Designing a nanobody against a bacterial DsrE family protein

The target was a bacterial DsrE family protein with this sequence: MDGQHLHILWTNADPVVFDKMVLMYAVNSLVRGWWEKVTVILWGETSRLAAADPAVKERIVLAMEQGVKFSACITCAKELGVEQALRDMGLEVISWGPPLTELLKTRAPLLTV

The starting nanobody, numbered sequentially rather than by an antibody scheme, was: EVQLVESGGGVVQPGRSLRLSCAASGFTLSEDSMHWVRQAPGKGLEWIGNIRRRAITNYNPSLKSLVTISRDDSTNTLYLQMNSLRAEDTAIYYCARFDTDTLRLAYWGKGTLVTVSS

Predicted structure:
Amino acid sequence: MDGQHLHILWTNADPVVFDKMVLMYAVNSLVRGWWEKVTVILWGETSRLAAADPAVKERIVLAMEQGVKFSACITCAKELGVEQALRDMGLEVISWGPPLTELLKTRAPLLTV
Amino acid sequence: EVQLVESGGGVVQPGRSLRLSCAASGFTLSEDSMHWVRQAPGKGLEWIGNIRRRAITNYNPSLKSLVTISRDDSTNTLYLQMNSLRAEDTAIYYCARFDTDTLRLAYWGKGTLVTVSS
């Protein structure tokens, strides 16, 4: 049953990678019914990209309107100084070390970009 | 040809409820992400919410307690139920179809006017 929940670990901060791969797959996966849930995990420079780039922000909001969940690692967000900006956008900001470890140990659907 | 025709608008007193309809043709409504958007006089577009495959809905958090989106697959019709209407809900209400190639709302109805007036 959790086999219908895709997690995308999004670390590549190239805006084209985000728009043409991450966003395209995450949104279409929900709209077309390929996955029941999609969570995009921001870890690393992607947290800064999401906080700073107006075009990326707009596209994240669009994806959230389609039901894609965005969740950033809190330690990284604090160290980059973007925690509040991400929370203000409506993103979840939590500790991802333990949940990512669980995803890996249970072999849950996880795509790394 | 894709067509979306909204209906059910009109003048309604504050505090009342109203259900808008959006009749779709040219595609199967239940296979797509369908949206309601409104535009109050002199204002920009405000997203209300959507319904997609398996009847999963998402709502603008500021409107969530006041609206419900549903559909009837047998008639290919989308609905917007609005409760406890207020003067600020006066707007043209549009249904729109999400375009999975561009990830934007691409096909819009003509809209139906709702006027909330005592």

All structures and outcomes described here came from computational predictions, not from measurements.

The first variant changed two residues in the nanobody's CDR3, Thr100 to Ile and Leu103 to Gly, and was a poorer predicted binder than the starting design. Thr100 had made hydrogen bonds to target Asn28 and Arg32, whereas isoleucine only rested against that surface. Leu103 had covered a hydrophobic patch formed by target Leu23, Met24 and Val27, which glycine left bare. Either loss could have mattered. The starting design remained the parent, the design from which the next variant was made.

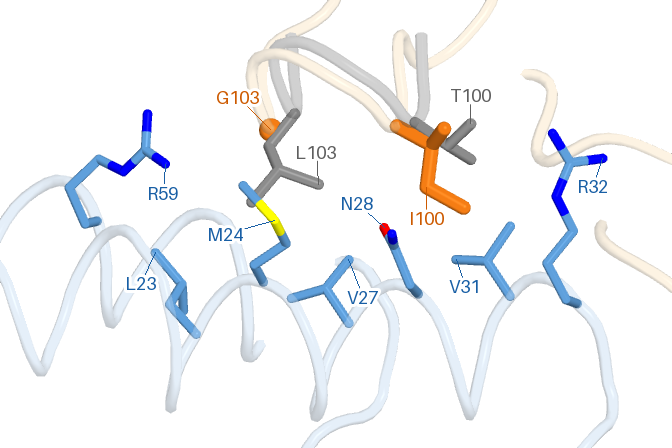
Thr100 to Ile and Leu103 to Gly near target Leu23, Met24, Val27, Asn28 and Arg32, with old side chains in gray, new ones in orange and target residues in blue. Throughout, dashed lines are the polar contacts of just the one model drawn; only those that persist from model to model count as bonds in the text.

Ser33 to Glu in CDR1, together with Arg104 to Glu in CDR3, was computed to be unfavorable. Glu104 removed a positive charge from beside target Arg59 but formed no salt bridge with it. Glu33 kept serine's hydrogen bond to target Gln66, while the nanobody's His35 and Asn50 lost theirs, so the longer side chain may have disturbed the polar groups gathered around that glutamine.

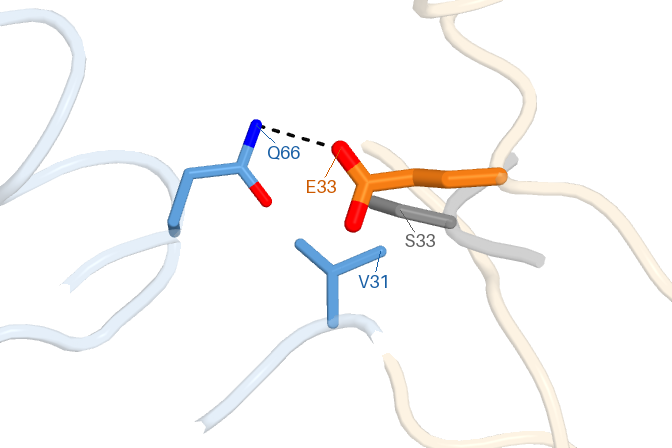
Ser33 to Glu, with target Val31 and Gln66.

Changing Arg52 to Gly in CDR2 and Phe98 to Ile in CDR3 gave a far poorer predicted binder. In the parent, Arg52 had hydrogen bonded to the target backbone at Leu30 and Gln66, and Phe98 had lain against target Val27, Val31, Leu62 and Gln66. The variant could not be placed reliably on the target, and the effects of the two substitutions could not be separated.

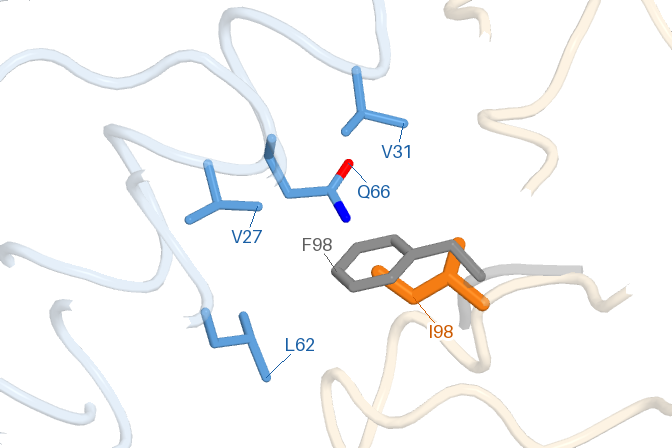
Phe98 to Ile, overlaid on the parent's pose, with target Val27, Val31, Leu62 and Gln66.

His35 to Gln, a single substitution in CDR1, was computed to be favorable, and this variant became the parent. Like histidine, glutamine hydrogen bonded to target Gln66. Its flexible amide, which can both donate and accept hydrogen bonds, may have suited that partner better. The contacts did not explain the gain, however, since the only difference was a lost bond from the nanobody's Arg52 to the target backbone.

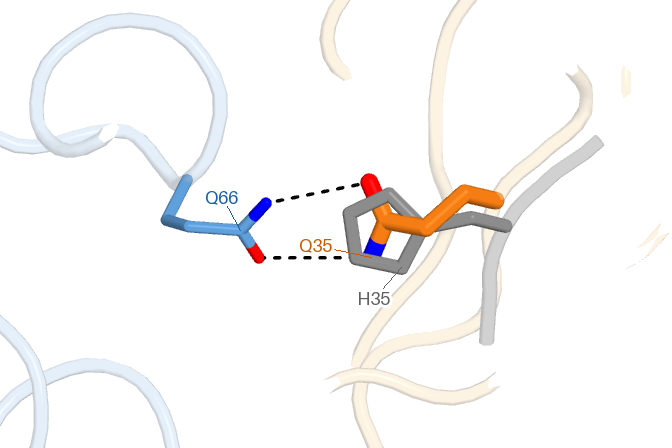
His35 to Gln beside target Gln66.

Arg52 to Met, paired with Asp101 to Arg in CDR3, left predicted binding about the same and was not carried forward. Methionine leaned on target Val31, where arginine had leaned on Leu30. Nanobody position 101 only grazed the target with either side chain, which may be why reversing its charge was tolerated.

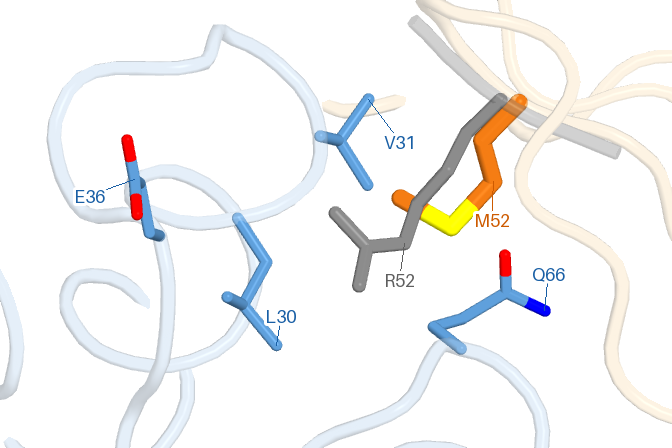
Arg52 to Met among target Leu30, Val31, Glu36 and Gln66.

A variant with Gln35 to His and Asp101 to Phe was expected to be a weaker binder. Histidine still bonded to target Gln66, and the new aromatic ring did little more than brush target Met24. The result agreed with the earlier preference for glutamine at position 35, although Phe101 may also have contributed.

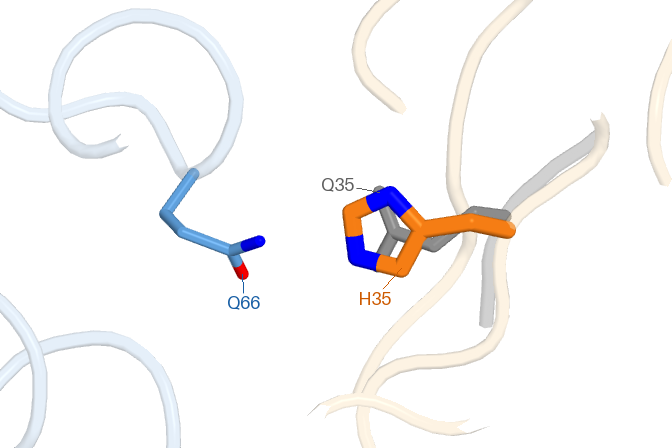
Gln35 to His beside target Gln66.

Two CDR2 substitutions, Asn50 to Ile and Arg53 to Lys, were together computed to be unfavorable. Asn50 had hydrogen bonded to target Gln66 and the backbone of Glu65, something a hydrocarbon side chain cannot do, and the nanobody's Gln35 lost its bond to Gln66 as well. Lysine kept little of Arg53's contact with target Arg32. New bonds from the nanobody's Arg52 and Asn58 to the target backbone apparently did not compensate.

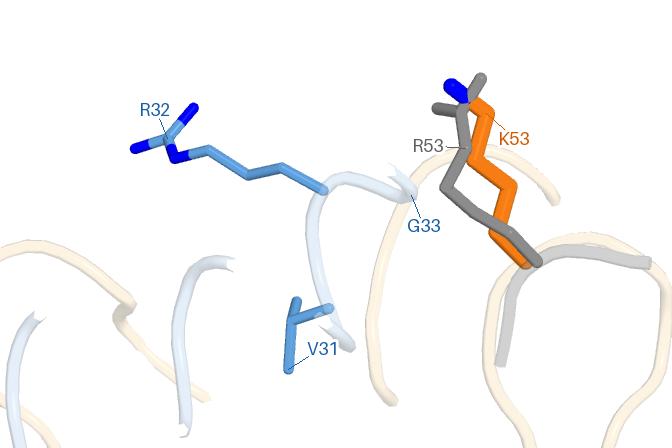
Arg53 to Lys, with target Val31, Arg32 and Gly33.

With Asn50 to Asp and Thr100 to Asn, the nanobody was expected to be a much weaker binder. No dependable model of the complex emerged, leaving only the parent's contacts to reason from. Aspartate would replace a hydrogen bond donor with a negative charge near target Glu65, while asparagine would lack the threonine methyl group that may have helped position 100 fit against target Val31.

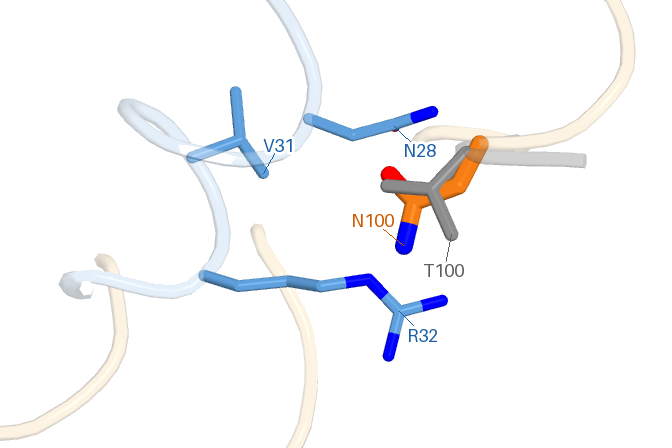
Thr100 to Asn, with target Asn28, Val31 and Arg32.

Asn50 to Arg with Leu103 to Asp was computed to be strongly unfavorable, and the binding geometry was left uncertain. A long arginine could have crowded the site at target Glu65 and Gln66 where asparagine had fitted. Aspartate would have brought a charge to the target's Leu23, Met24 and Val27 patch, which offers little to replace the water a carboxylate gives up on burial.

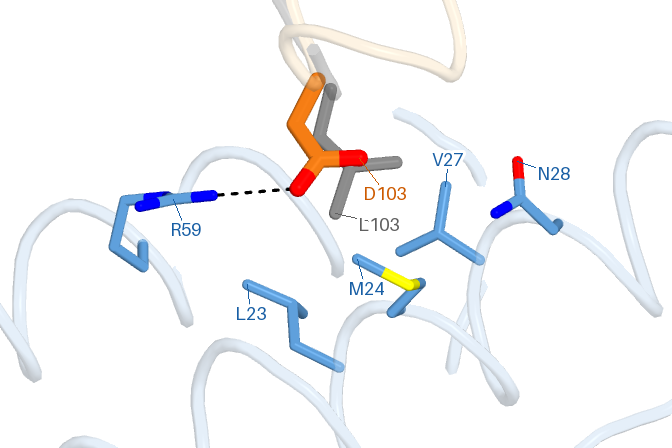
Leu103 to Asp near target Leu23, Met24, Val27 and Arg59.

On its own, Ser33 to Asp made a poorer predicted binder. Serine had sat against target Val31 and hydrogen bonded to Gln66, but aspartate hardly engaged either. The nanobody's Asn50 also lost its bond to the backbone of target Glu65. Taken with the earlier glutamate variant, this suggested that position 33 suited a small, neutral hydroxyl better than an acid.

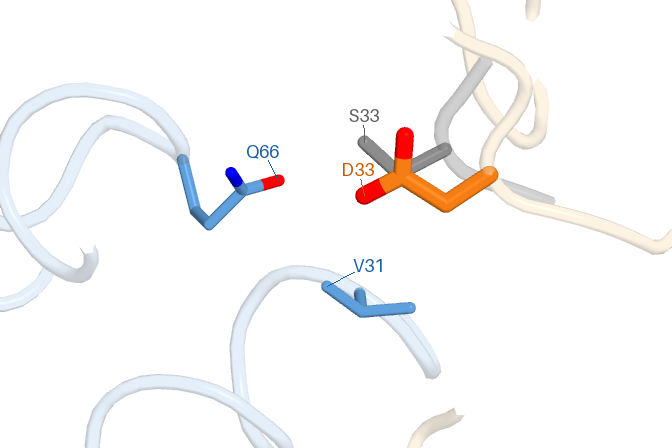
Ser33 to Asp, with target Val31 and Gln66.

The single substitution Arg52 to Ile was computed to be unfavorable. Contact at this position shifted from target Leu30 to Val31, and the nanobody's Phe98 and Thr100 lost their hold on that valine. Methionine had made the same shift without those losses, so the stiffer, branched isoleucine may have interfered with how CDR3 sat.

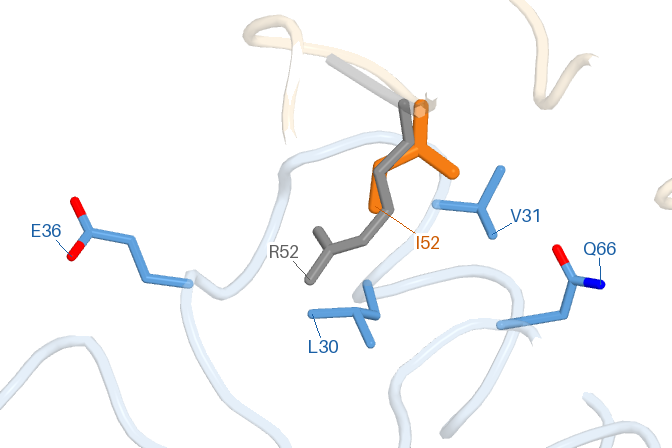
Arg52 to Ile among target Leu30, Val31, Glu36 and Gln66.

Combining Asn50 to Asp with Asp101 to Ser produced a far poorer predicted binder, with no trustworthy placement on the target. Asp101 had been peripheral, whereas Asn50 had bonded directly to target Glu65 and Gln66. Both variants carrying Asp50 had now fared very badly, making it the likelier cause, although it was never tested alone.

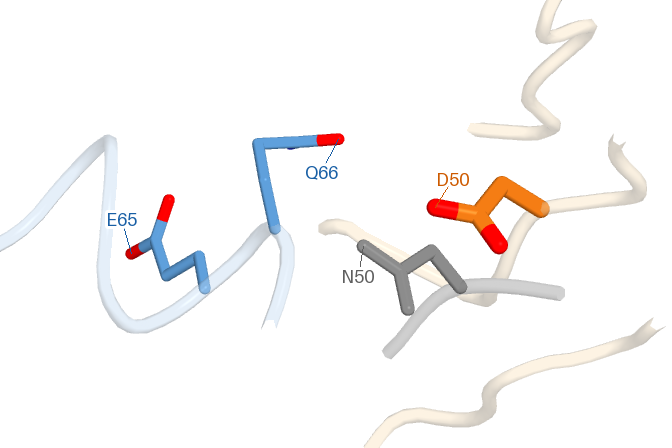
Asn50 to Asp beside target Glu65 and Gln66.

Arg52 to Asn with Phe98 to Leu was computed to be roughly neutral, so the parent stayed. Asparagine scarcely reached target Leu30, and leucine kept contact with target Gln66 but gave up the ring's contacts with Val27, Val31 and Leu62. Meanwhile, the nanobody's Arg54 gained a hydrogen bond to the backbone of target Gly33. An aromatic ring at position 98 appeared to be dispensable.

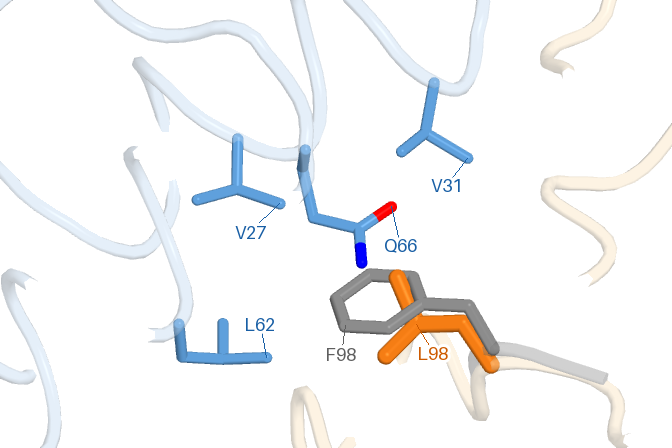
Phe98 to Leu, with target Val27, Val31, Leu62 and Gln66.

A variant with Phe98 to Ile and Leu103 to Ile was expected to be a stronger binder and became the parent, carrying Gln35 with it. Ile98 rested only against target Gln66, while Ile103 preserved the contacts with target Leu23, Met24 and Val27 and the backbone hydrogen bond to Arg59. In CDR2, Arg52 and Arg53 gained bonds to the target backbone at Gln66 and Val31, respectively. The reshaped CDR3 may have let the neighboring loop settle better, though neither substitution could be credited alone. Since Ile98 was acceptable here, its earlier failure alongside Gly52 probably involved the glycine.

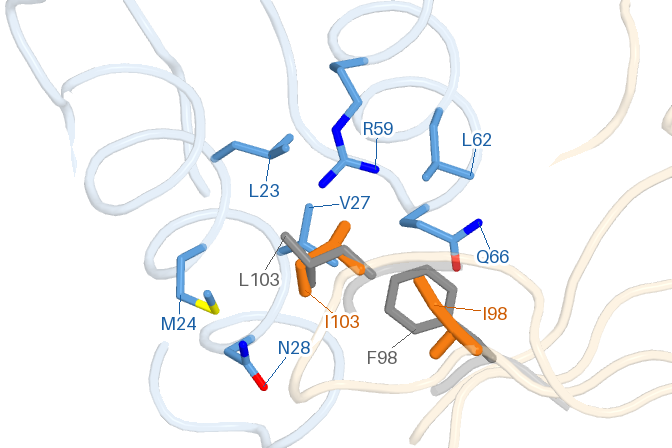
Leu103 to Ile and Phe98 to Ile near target Leu23, Met24, Val27, Arg59, Leu62 and Gln66.

Ser33 to Leu and Arg53 to Ala together gave a much poorer predicted binder, for which the complex could not be modelled with confidence. Leucine added bulk and removed the hydroxyl at a position that had bonded to target Gln66. Alanine removed most of an arginine that had lain along target Arg32, despite their like charges, and had bonded to the target backbone at Val31 and Arg32.

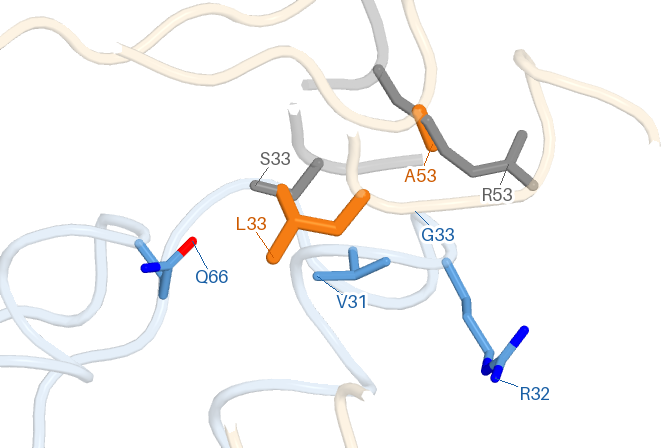
Arg53 to Ala and Ser33 to Leu, with target Val31, Arg32, Gly33 and Gln66.

Ile103 to Asn, made alone, was computed to be strongly unfavorable. Asparagine touched target Val27 and Leu62 and bonded to the backbone of Arg59, but it no longer covered Leu23 or Met24. New hydrogen bonds from the nanobody's Thr100 and Asp101 to target Asn28 did not rescue it. The likely lesson was that added polar contacts could not replace hydrophobic coverage of this patch.

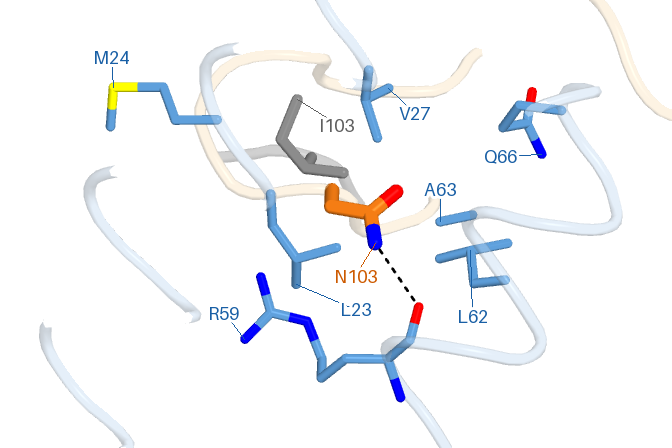
Ile103 to Asn among target Leu23, Met24, Val27, Arg59 and Leu62.

With Ser33 to Phe and Arg52 to Trp, the nanobody was expected to be a far weaker binder, and its position on the target was unresolved. Both original residues had hydrogen bonded to target Gln66, with serine also touching Val31 and arginine touching Leu30. Two large rings may have overfilled this area.

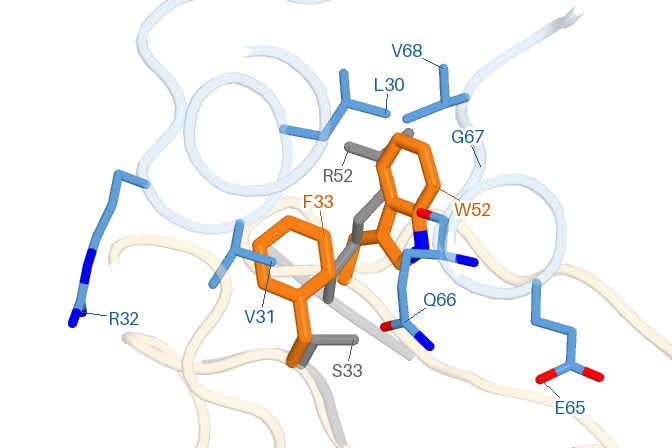
Arg52 to Trp and Ser33 to Phe, overlaid on the parent's pose, with target Leu30, Val31, Arg32, Glu65 and Gln66.

Changing only Arg52 to Ser gave a poorer predicted binder. Arginine had reached target Leu30 and the backbone of Gln66, whereas serine made no lasting contact, and the nanobody's Arg53 lost its bond to the backbone of target Val31. Nearby in CDR2, Arg54 gained contacts with target Gly33 and Glu36, but these seemed insufficient to offset the losses.

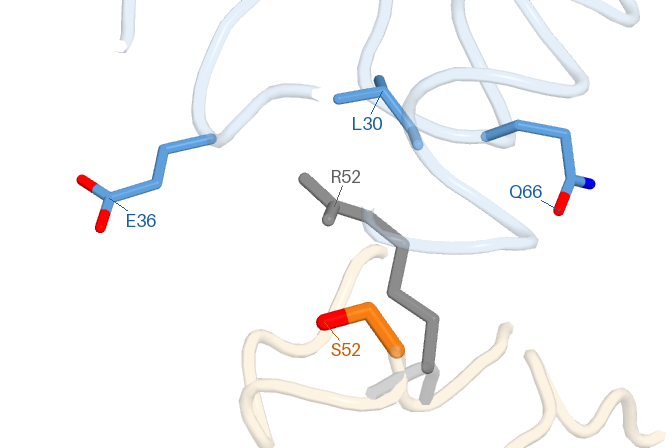
Arg52 to Ser, with target Leu30, Glu36 and Gln66.

Ile98 to Leu with Ile103 to Leu was expected to bind about as well as the parent, which was retained. Leu98 still met target Gln66, and Leu103 still covered the hydrophobic patch. The nanobody's Arg53 lost its bond to target Val31, and Thr100 sat less closely against target Asn28, at no clear cost. Aliphatic character seemed to matter more than exact branching in this pair.

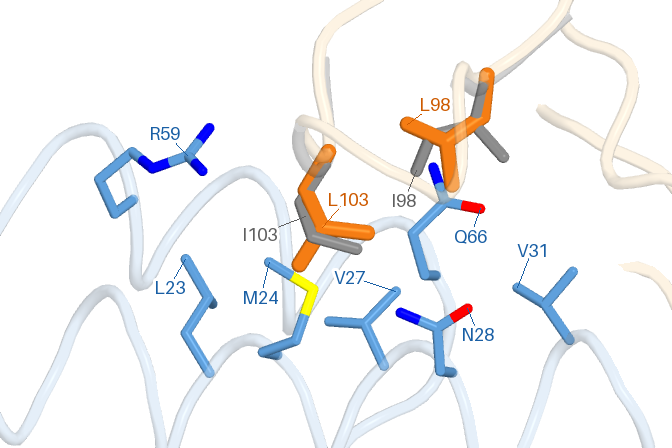
Ile103 to Leu and Ile98 to Leu near target Leu23, Met24, Val27, Arg59 and Gln66.

The best design overall carried His35 to Gln, Phe98 to Ile and Leu103 to Ile. It was a far better predicted binder than the starting nanobody, and its interface was modelled with confidence. Its sequence was: EVQLVESGGGVVQPGRSLRLSCAASGFTLSEDSMQWVRQAPGKGLEWIGNIRRRAITNYNPSLKSLVTISRDDSTNTLYLQMNSLRAEDTAIYYCARIDTDTIRLAYWGKGTLVTVSS

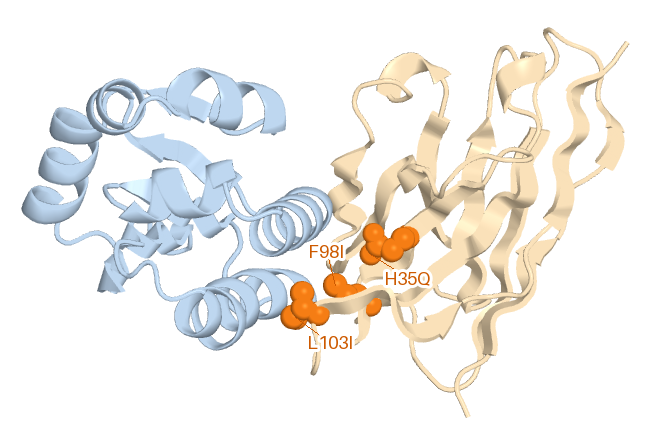
The final complex, with the target in pale blue, the nanobody in pale orange and the side chains that differ from the start as orange spheres.

For this target, the predictions favored neutral hydrogen bonding side chains around its Gln66, supplied by the nanobody's Ser33, Gln35 and Asn50. They also favored isoleucine or leucine at nanobody position 103 to cover target Leu23, Met24 and Val27. The best predicted binders paired that residue with an aliphatic side chain at position 98, even though phenylalanine had touched more of the target.

Around this core, the favored design kept Arg52 against target Leu30, Arg53 along target Arg32, and Thr100 against target Asn28, Val31 and Arg32. Arginine at position 52 outperformed isoleucine and serine, although methionine and asparagine were tolerated in combination with other substitutions. Positions 53 and 100 were never changed alone, so their preferences were less certain. The nanobody's framework Trp47, against target Glu65, and its Arg54, in a salt bridge with target Glu36, were never varied.

The predictions argued most directly against an acid at nanobody position 33 and a polar side chain at position 103. Paired substitutions also cautioned against bulk at 33, any of the tested replacements for Asn50, glycine or tryptophan at 52, and glycine at 103. Overall, they favored a binder that met the target's Gln66 with uncharged polar groups and kept its hydrophobic patch covered.